The target was a BppU N-terminal domain-containing protein from Veillonella, possibly a single domain of it, and the binder was a 126-residue nanobody.

Target sequence: MAKKGKSHAAEYDFTLDQGSDYRFQLEIYNSDDTPKDITKNTYVCKIRRDAEDEEVLTEAVATIISNNIVEFHFRDEDTGNIDTDGLNYQELTEATYDILQITPDGEVTRLVNGFCSVSPGISYH

Starting nanobody: DVQLVESGGGLVQAGGSLRVSCAASGRTSSIYVMGWFRQAPGKEREFVAAISLELNIRYYADSVKGRFTISRDSAKNTVYLQMNSLKPEDTAVYYCAASLRDAFLSAGQEGVYDYWGQGTQVTVSS

Backbone model:
Amino acid sequence: MAKKGKSHAAEYDFTLDQGSDYRFQLEIYNSDDTPKDITKNTYVCKIRRDAEDEEVLTEAVATIISNNIVEFHFRDEDTGNIDTDGLNYQELTEATYDILQITPDGEVTRLVNGFCSVSPGISYH
Amino acid sequence: DVQLVESGGGLVQAGGSLRVSCAASGRTSSIYVMGWFRQAPGKEREFVAAISLELNIRYYADSVKGRFTISRDSAKNTVYLQMNSLKPEDTAVYYCAASLRDAFLSAGQEGVYDYWGQGTQVTVSS
């Protein structure tokens, strides 16, 4: 099965190696440059094949690690479950993601969106 | 359409602090992300820090996390890099860069940036 594995290949924001952990952190500030207290917010980061697809390929675990810092962790078992059948290691599965902030009163803000890729892993479990 | 001018570089002793600035002019309302990169002699240019101007979200290279702080002015056309606990390894030309794309998580990649400054030298003596 031939897949379009080269679309957006030069400008992916990050690559998930299937079966591997991936982590990153965001530091969030108020408009007056003071650290923002995010401890009561919820953060969501989901990966989809494209932005209009309801099917989620995987989701990061979001952890608030200080008053203004959130870490996103794509766990190795979750990246290992992403379906890349039919691709060789030189062809990436292209995907989209966004990061949502949800306040306690239910206000949703999209902080970040973009493209990522999933690379089939040789040594995933 | 956008011009970036760095300032504030200089000579400082190890353990000291220095703040560099980057002033953007021109069509600055189109800028979504500003970042700092640095290049030591004989080495490739490397990412230091980035800021989403509208959302005030910040991202740092591991080598500077906890020591460097990126910030912006209220008009969102000047960014600063406060460098504390400086080490001789921080010696480099520091470049300011701006992206017209909302591509914050790729802010560590040079190809995301549409505009670059000329750089300012920071020298940390032992």

Numbering runs sequentially along each chain, not by an antibody scheme. Every structure and outcome here was computed, and none was measured in a lab.

The site combined hydrophobic strand residues (F24, L26, Y97, L111, V112), an exposed strand edge (E27 to Y29) leading into a loop with D33, and an acidic stretch from E11 to D13. The starting nanobody paired its CDR2 backbone with that edge, while CDR3 reached both the hydrophobic patch and the acidic stretch. Each trial was compared with the baseline, the best design up to that point. Mutations always refer to the nanobody.

The first trial, L55V, shortened a CDR2 leucine that rested against target L111. The predicted interface came out about as strong as before. Valine still reached L111, suggesting that either aliphatic side chain could serve here. The starting design remained the baseline.

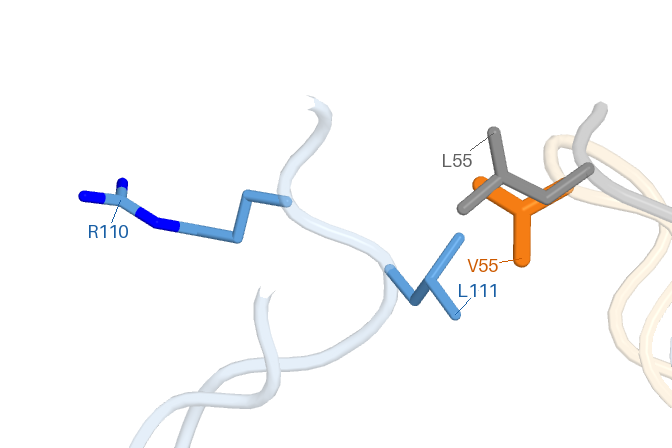
L55V beside target R110 and L111, with the old side chain in gray, the new one in orange and target residues in blue. Here and below, any dashes link polar atoms that lie close in one sampled model; the text goes by what most predictions agree on, which may be fewer bonds.

Next came I57S+F104L+S106M. In CDR2, I57 had lain against target L26 and L111; in CDR3, F104 had touched target L26, and S106 had hydrogen-bonded to target D13. Predicted affinity fell sharply, and the variant could not be placed reliably. Lost hydrophobic contact was a plausible cause, but the three mutations could not be judged separately.

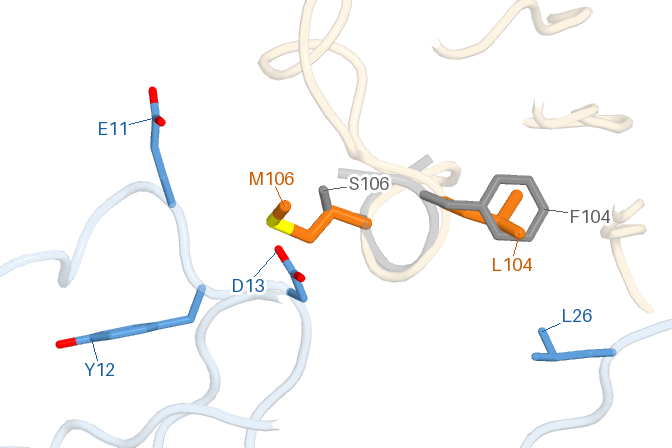
S106M and F104L overlaid on the earlier pose, near target E11, Y12, D13 and L26.

I57N changed only the isoleucine that met target L26 and L111. This variant was predicted to bind far less strongly than the baseline, with no dependable binding position. Asparagine is similar in size but polar, so the likely problem was burying an amide against leucines that offered it no hydrogen bonds.

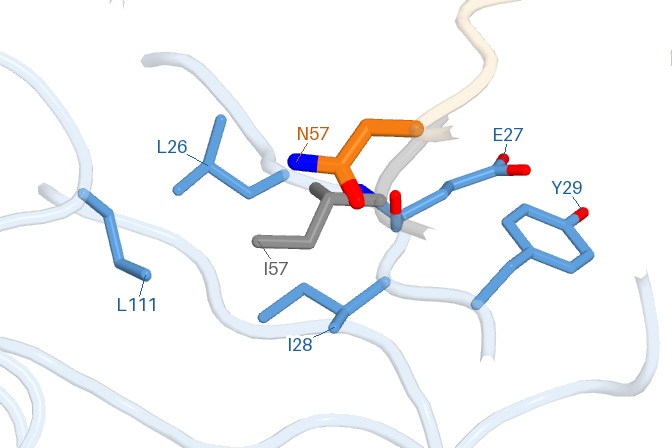
I57N among target L26, E27, I28, Y29 and L111.

A107S added a hydroxyl to a CDR3 alanine that had made no consistent contact with the target. The modelled interface became stronger. S107 hydrogen-bonded to the backbone of target D13, while neighboring S106 lost its own bond to that residue. The new bond probably anchored the loop better, and A107S entered the baseline.

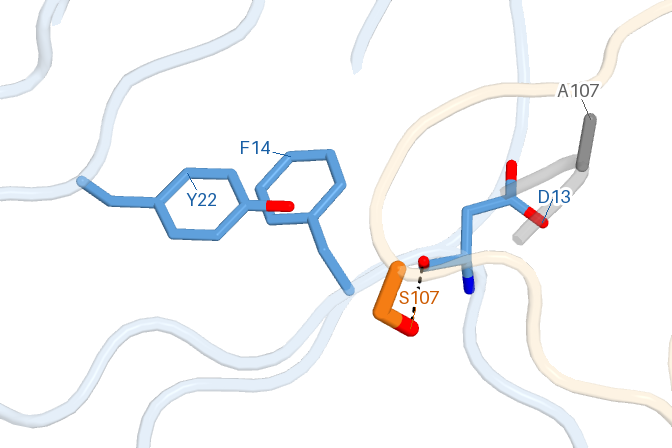
A107S near target D13, F14 and Y22, with the old binder overlaid on the new pose.

N56I replaced a well-connected CDR2 residue. N56 had paired backbone to backbone with target Y29, leaned against that tyrosine, and hydrogen-bonded to target D33 and the backbone of N30. Computed affinity was much lower, and no trustworthy pose emerged. Isoleucine cannot form side-chain hydrogen bonds, and its branching may also have strained the turn.

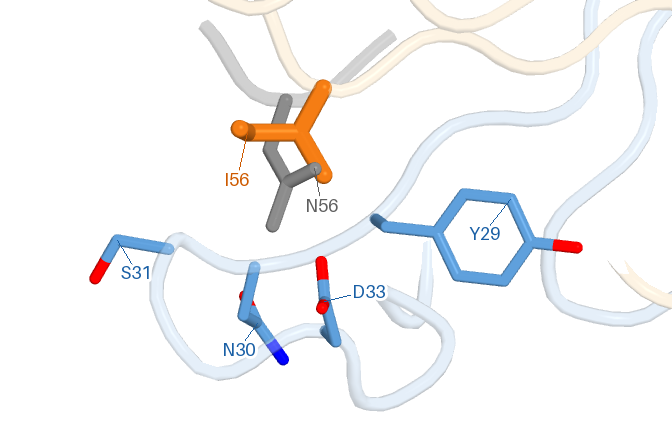
N56I beside target Y29, N30, S31 and D33.

S107H put an imidazole ring in place of the serine bonded to target D13's backbone. The variant was expected to bind less strongly than the baseline. Histidine made no lasting contact with the target. Although it can form hydrogen bonds, it probably lacked the short reach and geometry that suited this spot.

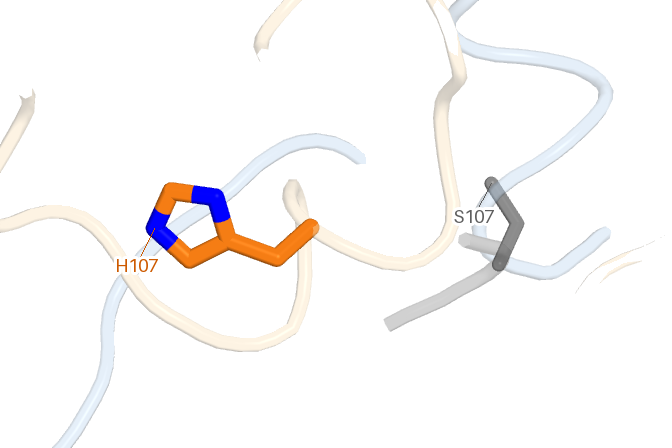
S107H with the old binder overlaid on the new pose and no target residue near enough to draw.

S106M was then tried alone, at a serine that by now only rested against target D13. The predicted interface grew stronger. Methionine reached target F14, F24, L26 and Y97, its long, flexible side chain apparently filling a largely aromatic pocket beyond serine's reach. It joined A107S in the baseline. Its earlier appearance in a losing combination had evidently said little about its own value.

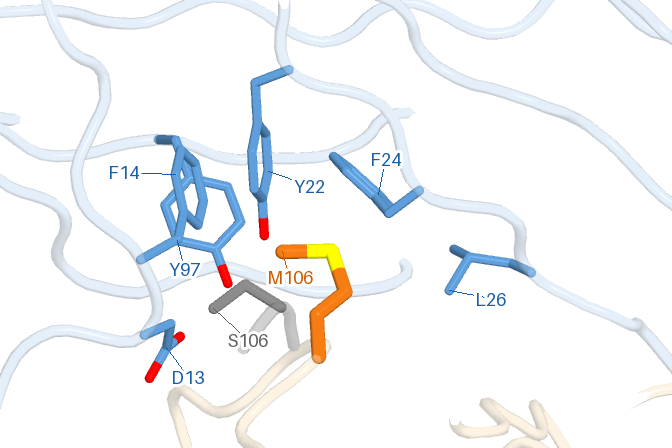
S106M with target D13, F14, Y22, F24, L26 and Y97.

N56W+D102T+Q109W changed the asparagine bonded to target Y29, N30 and D33, along with two CDR3 residues: D102, which grazed target N113, and Q109, now only lightly touching target Y12 and D13. Predicted affinity dropped steeply, and the complex had no reliable arrangement. Losing the asparagine's bonds would fit the N56I result, though the other mutations may have contributed.

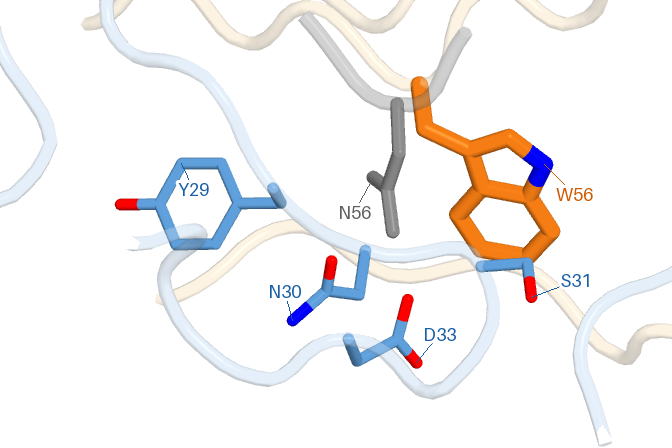
N56W beside target Y29, N30, S31 and D33.

I57W+F104V+Q109K enlarged the residue against target L26 and L111, shrank F104, whose backbone now bonded to that of target N113, and put a charge near target Y12 and D13. Modelled binding was far weaker than the baseline's, with no credible pose. Tryptophan may have been too bulky for the space between the leucines, but its effect was not isolated.

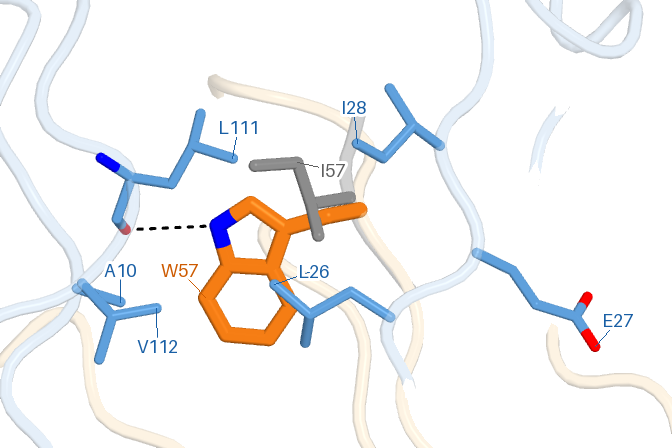
I57W with target L26, E27, I28, L111 and V112.

G111R gave a long, charged side chain to a CDR3 glycine that brushed target A10. The computed interface became much weaker. Arginine only skimmed target E11 and formed no salt bridge. Binder L105 gained contact with target F14, but M106 lost target Y97 and binder V112 lost target E11. The loop may have needed glycine's small size or flexibility to seat its neighbors.

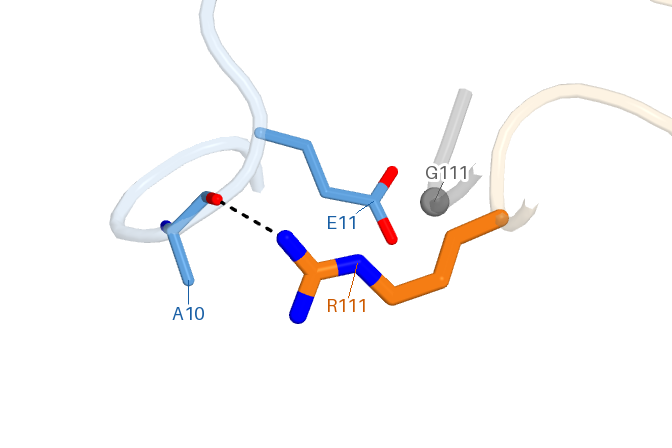
G111R near target A10 and E11.

G108N replaced another CDR3 glycine, one with no regular target contact. Expected affinity was lower. Asparagine found no partner either, and although binder I57 picked up target I28, M106 lost target F14. Any harm was probably indirect, through the shape of the loop.

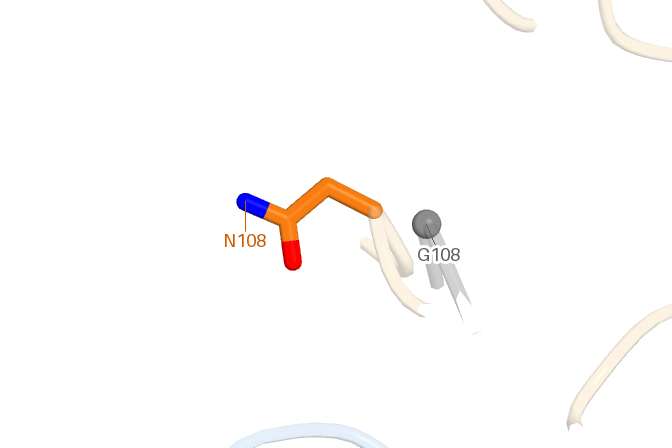
G108N, with no target residue near enough to draw.

L105N made a CDR3 leucine polar. It had sat against target F24, Y97 and V112 at the start, but in this baseline only grazed target D13. The variant was predicted to bind far less strongly. Asparagine kept that faint contact, while binder V112 lost target E11. These changes hardly explained so large a drop; leucine may have been supporting the loop itself.

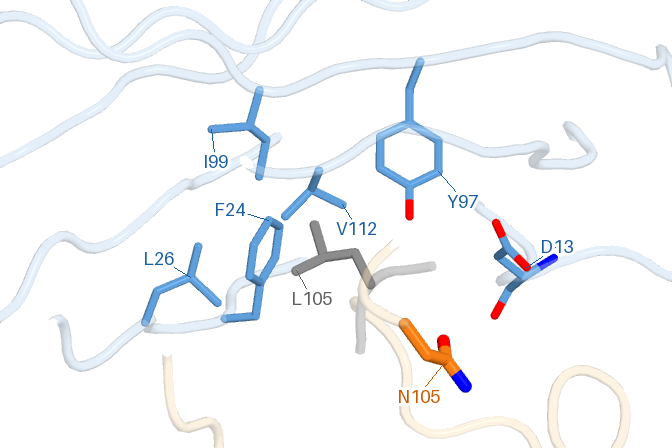
L105N with target D13, F24, L26, Y97, I99 and V112.

R58V+L105M+V112N altered both loops. R58 had paired with the backbone of target E27, lain along Y29 and formed a salt bridge with D33; L105 had brushed target D13, and binder V112 had rested on target E11. The predicted interface weakened greatly, leaving the nanobody's placement uncertain. Valine could not keep the salt bridge, a likely cost that could not be separated from the CDR3 changes.

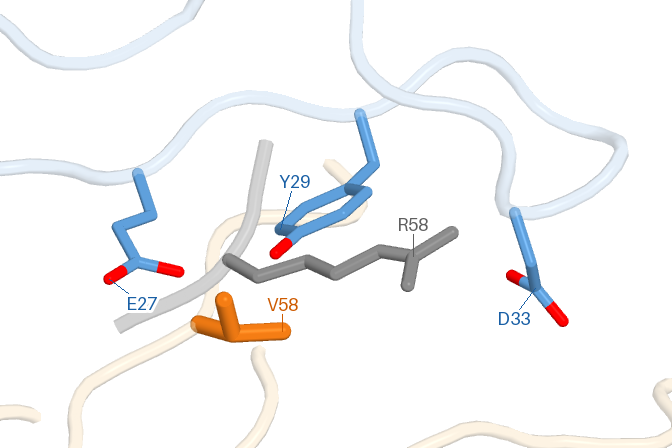
R58V beside target E27, Y29 and D33.

N56I was tried again, now with M106 in the baseline and the asparagine still engaging target Y29, N30 and D33. Computed affinity was again far lower, without a dependable pose. The improved CDR3 apparently could not compensate for disrupting this polar network.

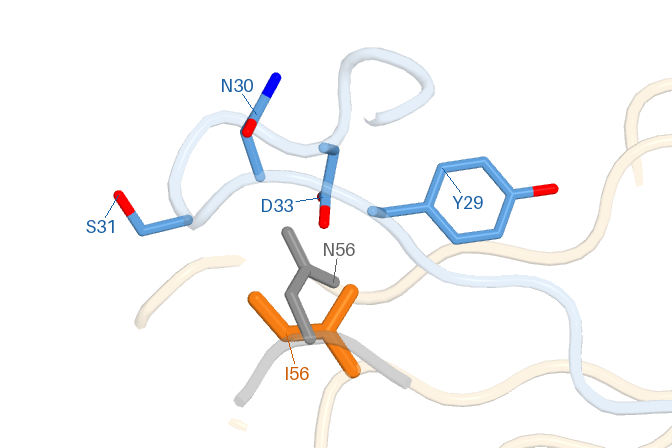
N56I with target Y29, N30, S31 and D33.

Y32N removed a CDR1 aromatic ring that lightly touched target L111. The variant was expected to bind about as strongly as the baseline. Asparagine made no persistent target contact, and binder S107 settled against target D13. The ring seemed to contribute little, and the baseline was unchanged.

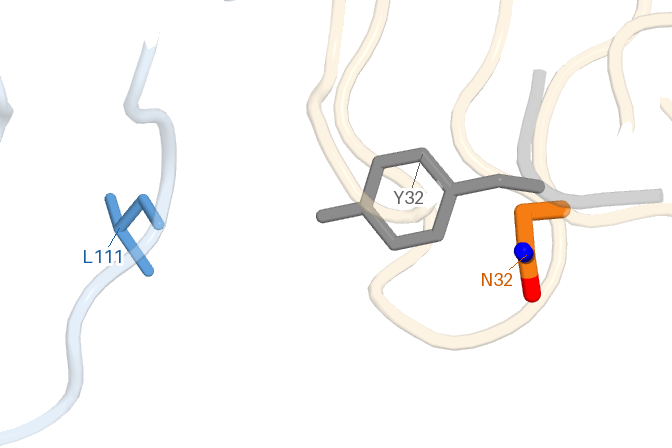
Y32N near target L111.

V33T+G108N+Q109R changed V33 in CDR1 and G108 in CDR3, neither in steady touch with the target, plus the glutamine that skimmed target Y12 and D13. The modelled interface became stronger, and all three were carried forward. R109 lay against target Y12 and hydrogen-bonded to its backbone, N108 grazed target D13, and T33 stayed out of contact. Elsewhere, binder R101 bonded to the backbone of target N113, I57 reached target I28, and S107 nestled against target D13. Arginine suited this acidic stretch and was a plausible contributor, especially as G108N alone had hurt, but no variant isolated it.

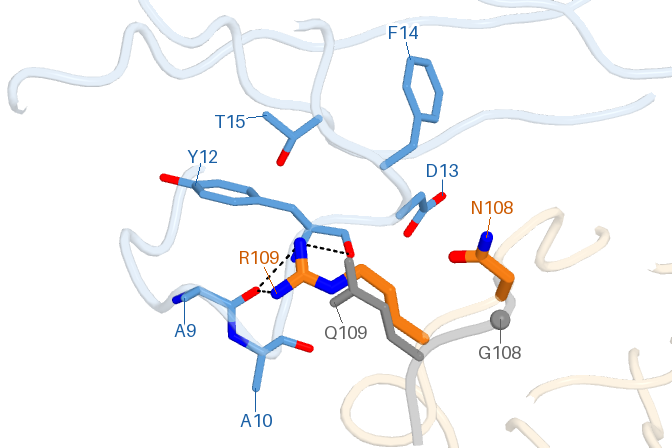
Q109R and G108N near target A10, Y12, D13, F14 and T15.

R58N+R101Y+S107I replaced the arginine engaging target E27, Y29 and D33, the arginine bonded to target N113 and salt-bridged to D13, and the serine bonded to D13's backbone. Predicted affinity was much lower, and no convincing pose was found. Removing positive charges and a hydroxyl facing acidic parts of the target probably explained the loss, though their shares were unknown.

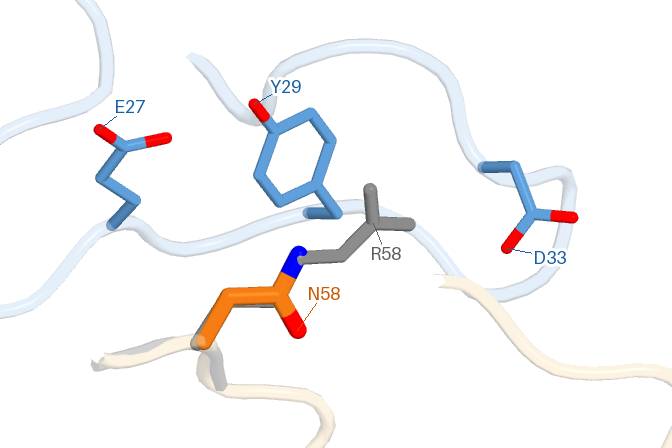
R58N overlaid on the earlier pose, beside target E27, Y29 and D33.

S107A restored the original alanine, removing the hydroxyl that held target D13's backbone. The variant was predicted to bind far less strongly than the baseline. Alanine lost touch with the target and the pose shifted. Binder L105 moved against target F14, F24 and Y97, while M106 lost target F24, Y59 lost target L26, and R101 lost its bond to target N113. This suggested that the serine held the whole CDR3 loop in register.

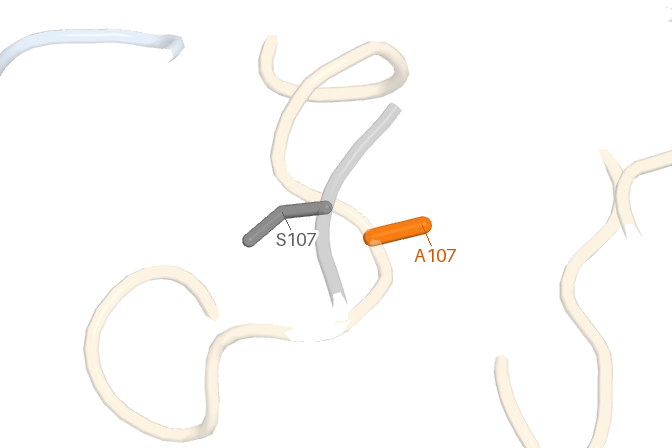
S107A with the old binder overlaid on the new pose and no target residue near enough to draw.

The best design overall was therefore V33T+S106M+A107S+G108N+Q109R. It was predicted to bind far better than the starting nanobody, with a confidently modelled interface.

Final sequence: DVQLVESGGGLVQAGGSLRVSCAASGRTSSIYTMGWFRQAPGKEREFVAAISLELNIRYYADSVKGRFTISRDSAKNTVYLQMNSLKPEDTAVYYCAASLRDAFLMSNREGVYDYWGQGTQVTVSS

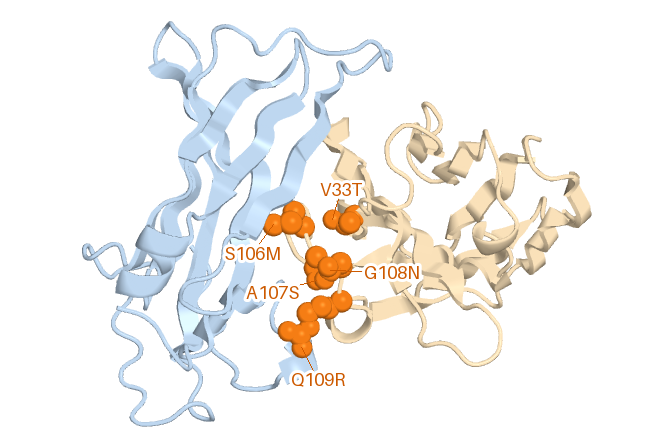
The final complex, with the target in pale blue, the binder in pale orange and side chains that differ from the start as orange spheres.

For this target, the predictions favored a CDR2 that paired with the strand edge at target E27 and Y29. That meant asparagine at binder position 56 to bond with target N30 and D33, and a medium-sized hydrophobic residue, isoleucine, at 57 against target L26, I28 and L111. Binder R58 and framework R72 supplied salt bridges to target D33, although R58 was changed only in combinations and R72 never.

In CDR3, they favored methionine at 106 for the pocket of target F14, F24, Y97 and V112, and serine at 107 for the backbone of target D13. Arginines at binder 101 and 109 complemented the acidic stretch, though neither was tested alone. Binder positions 32 and 55 tolerated the substitutions tried. The changes to avoid were a hydrophobic residue at 56, a polar one at 57 or 105, a bulkier or hydroxyl-free one at 107, and arginine in place of binder G111, where adding positive charge near the acidic stretch proved costly in the predictions.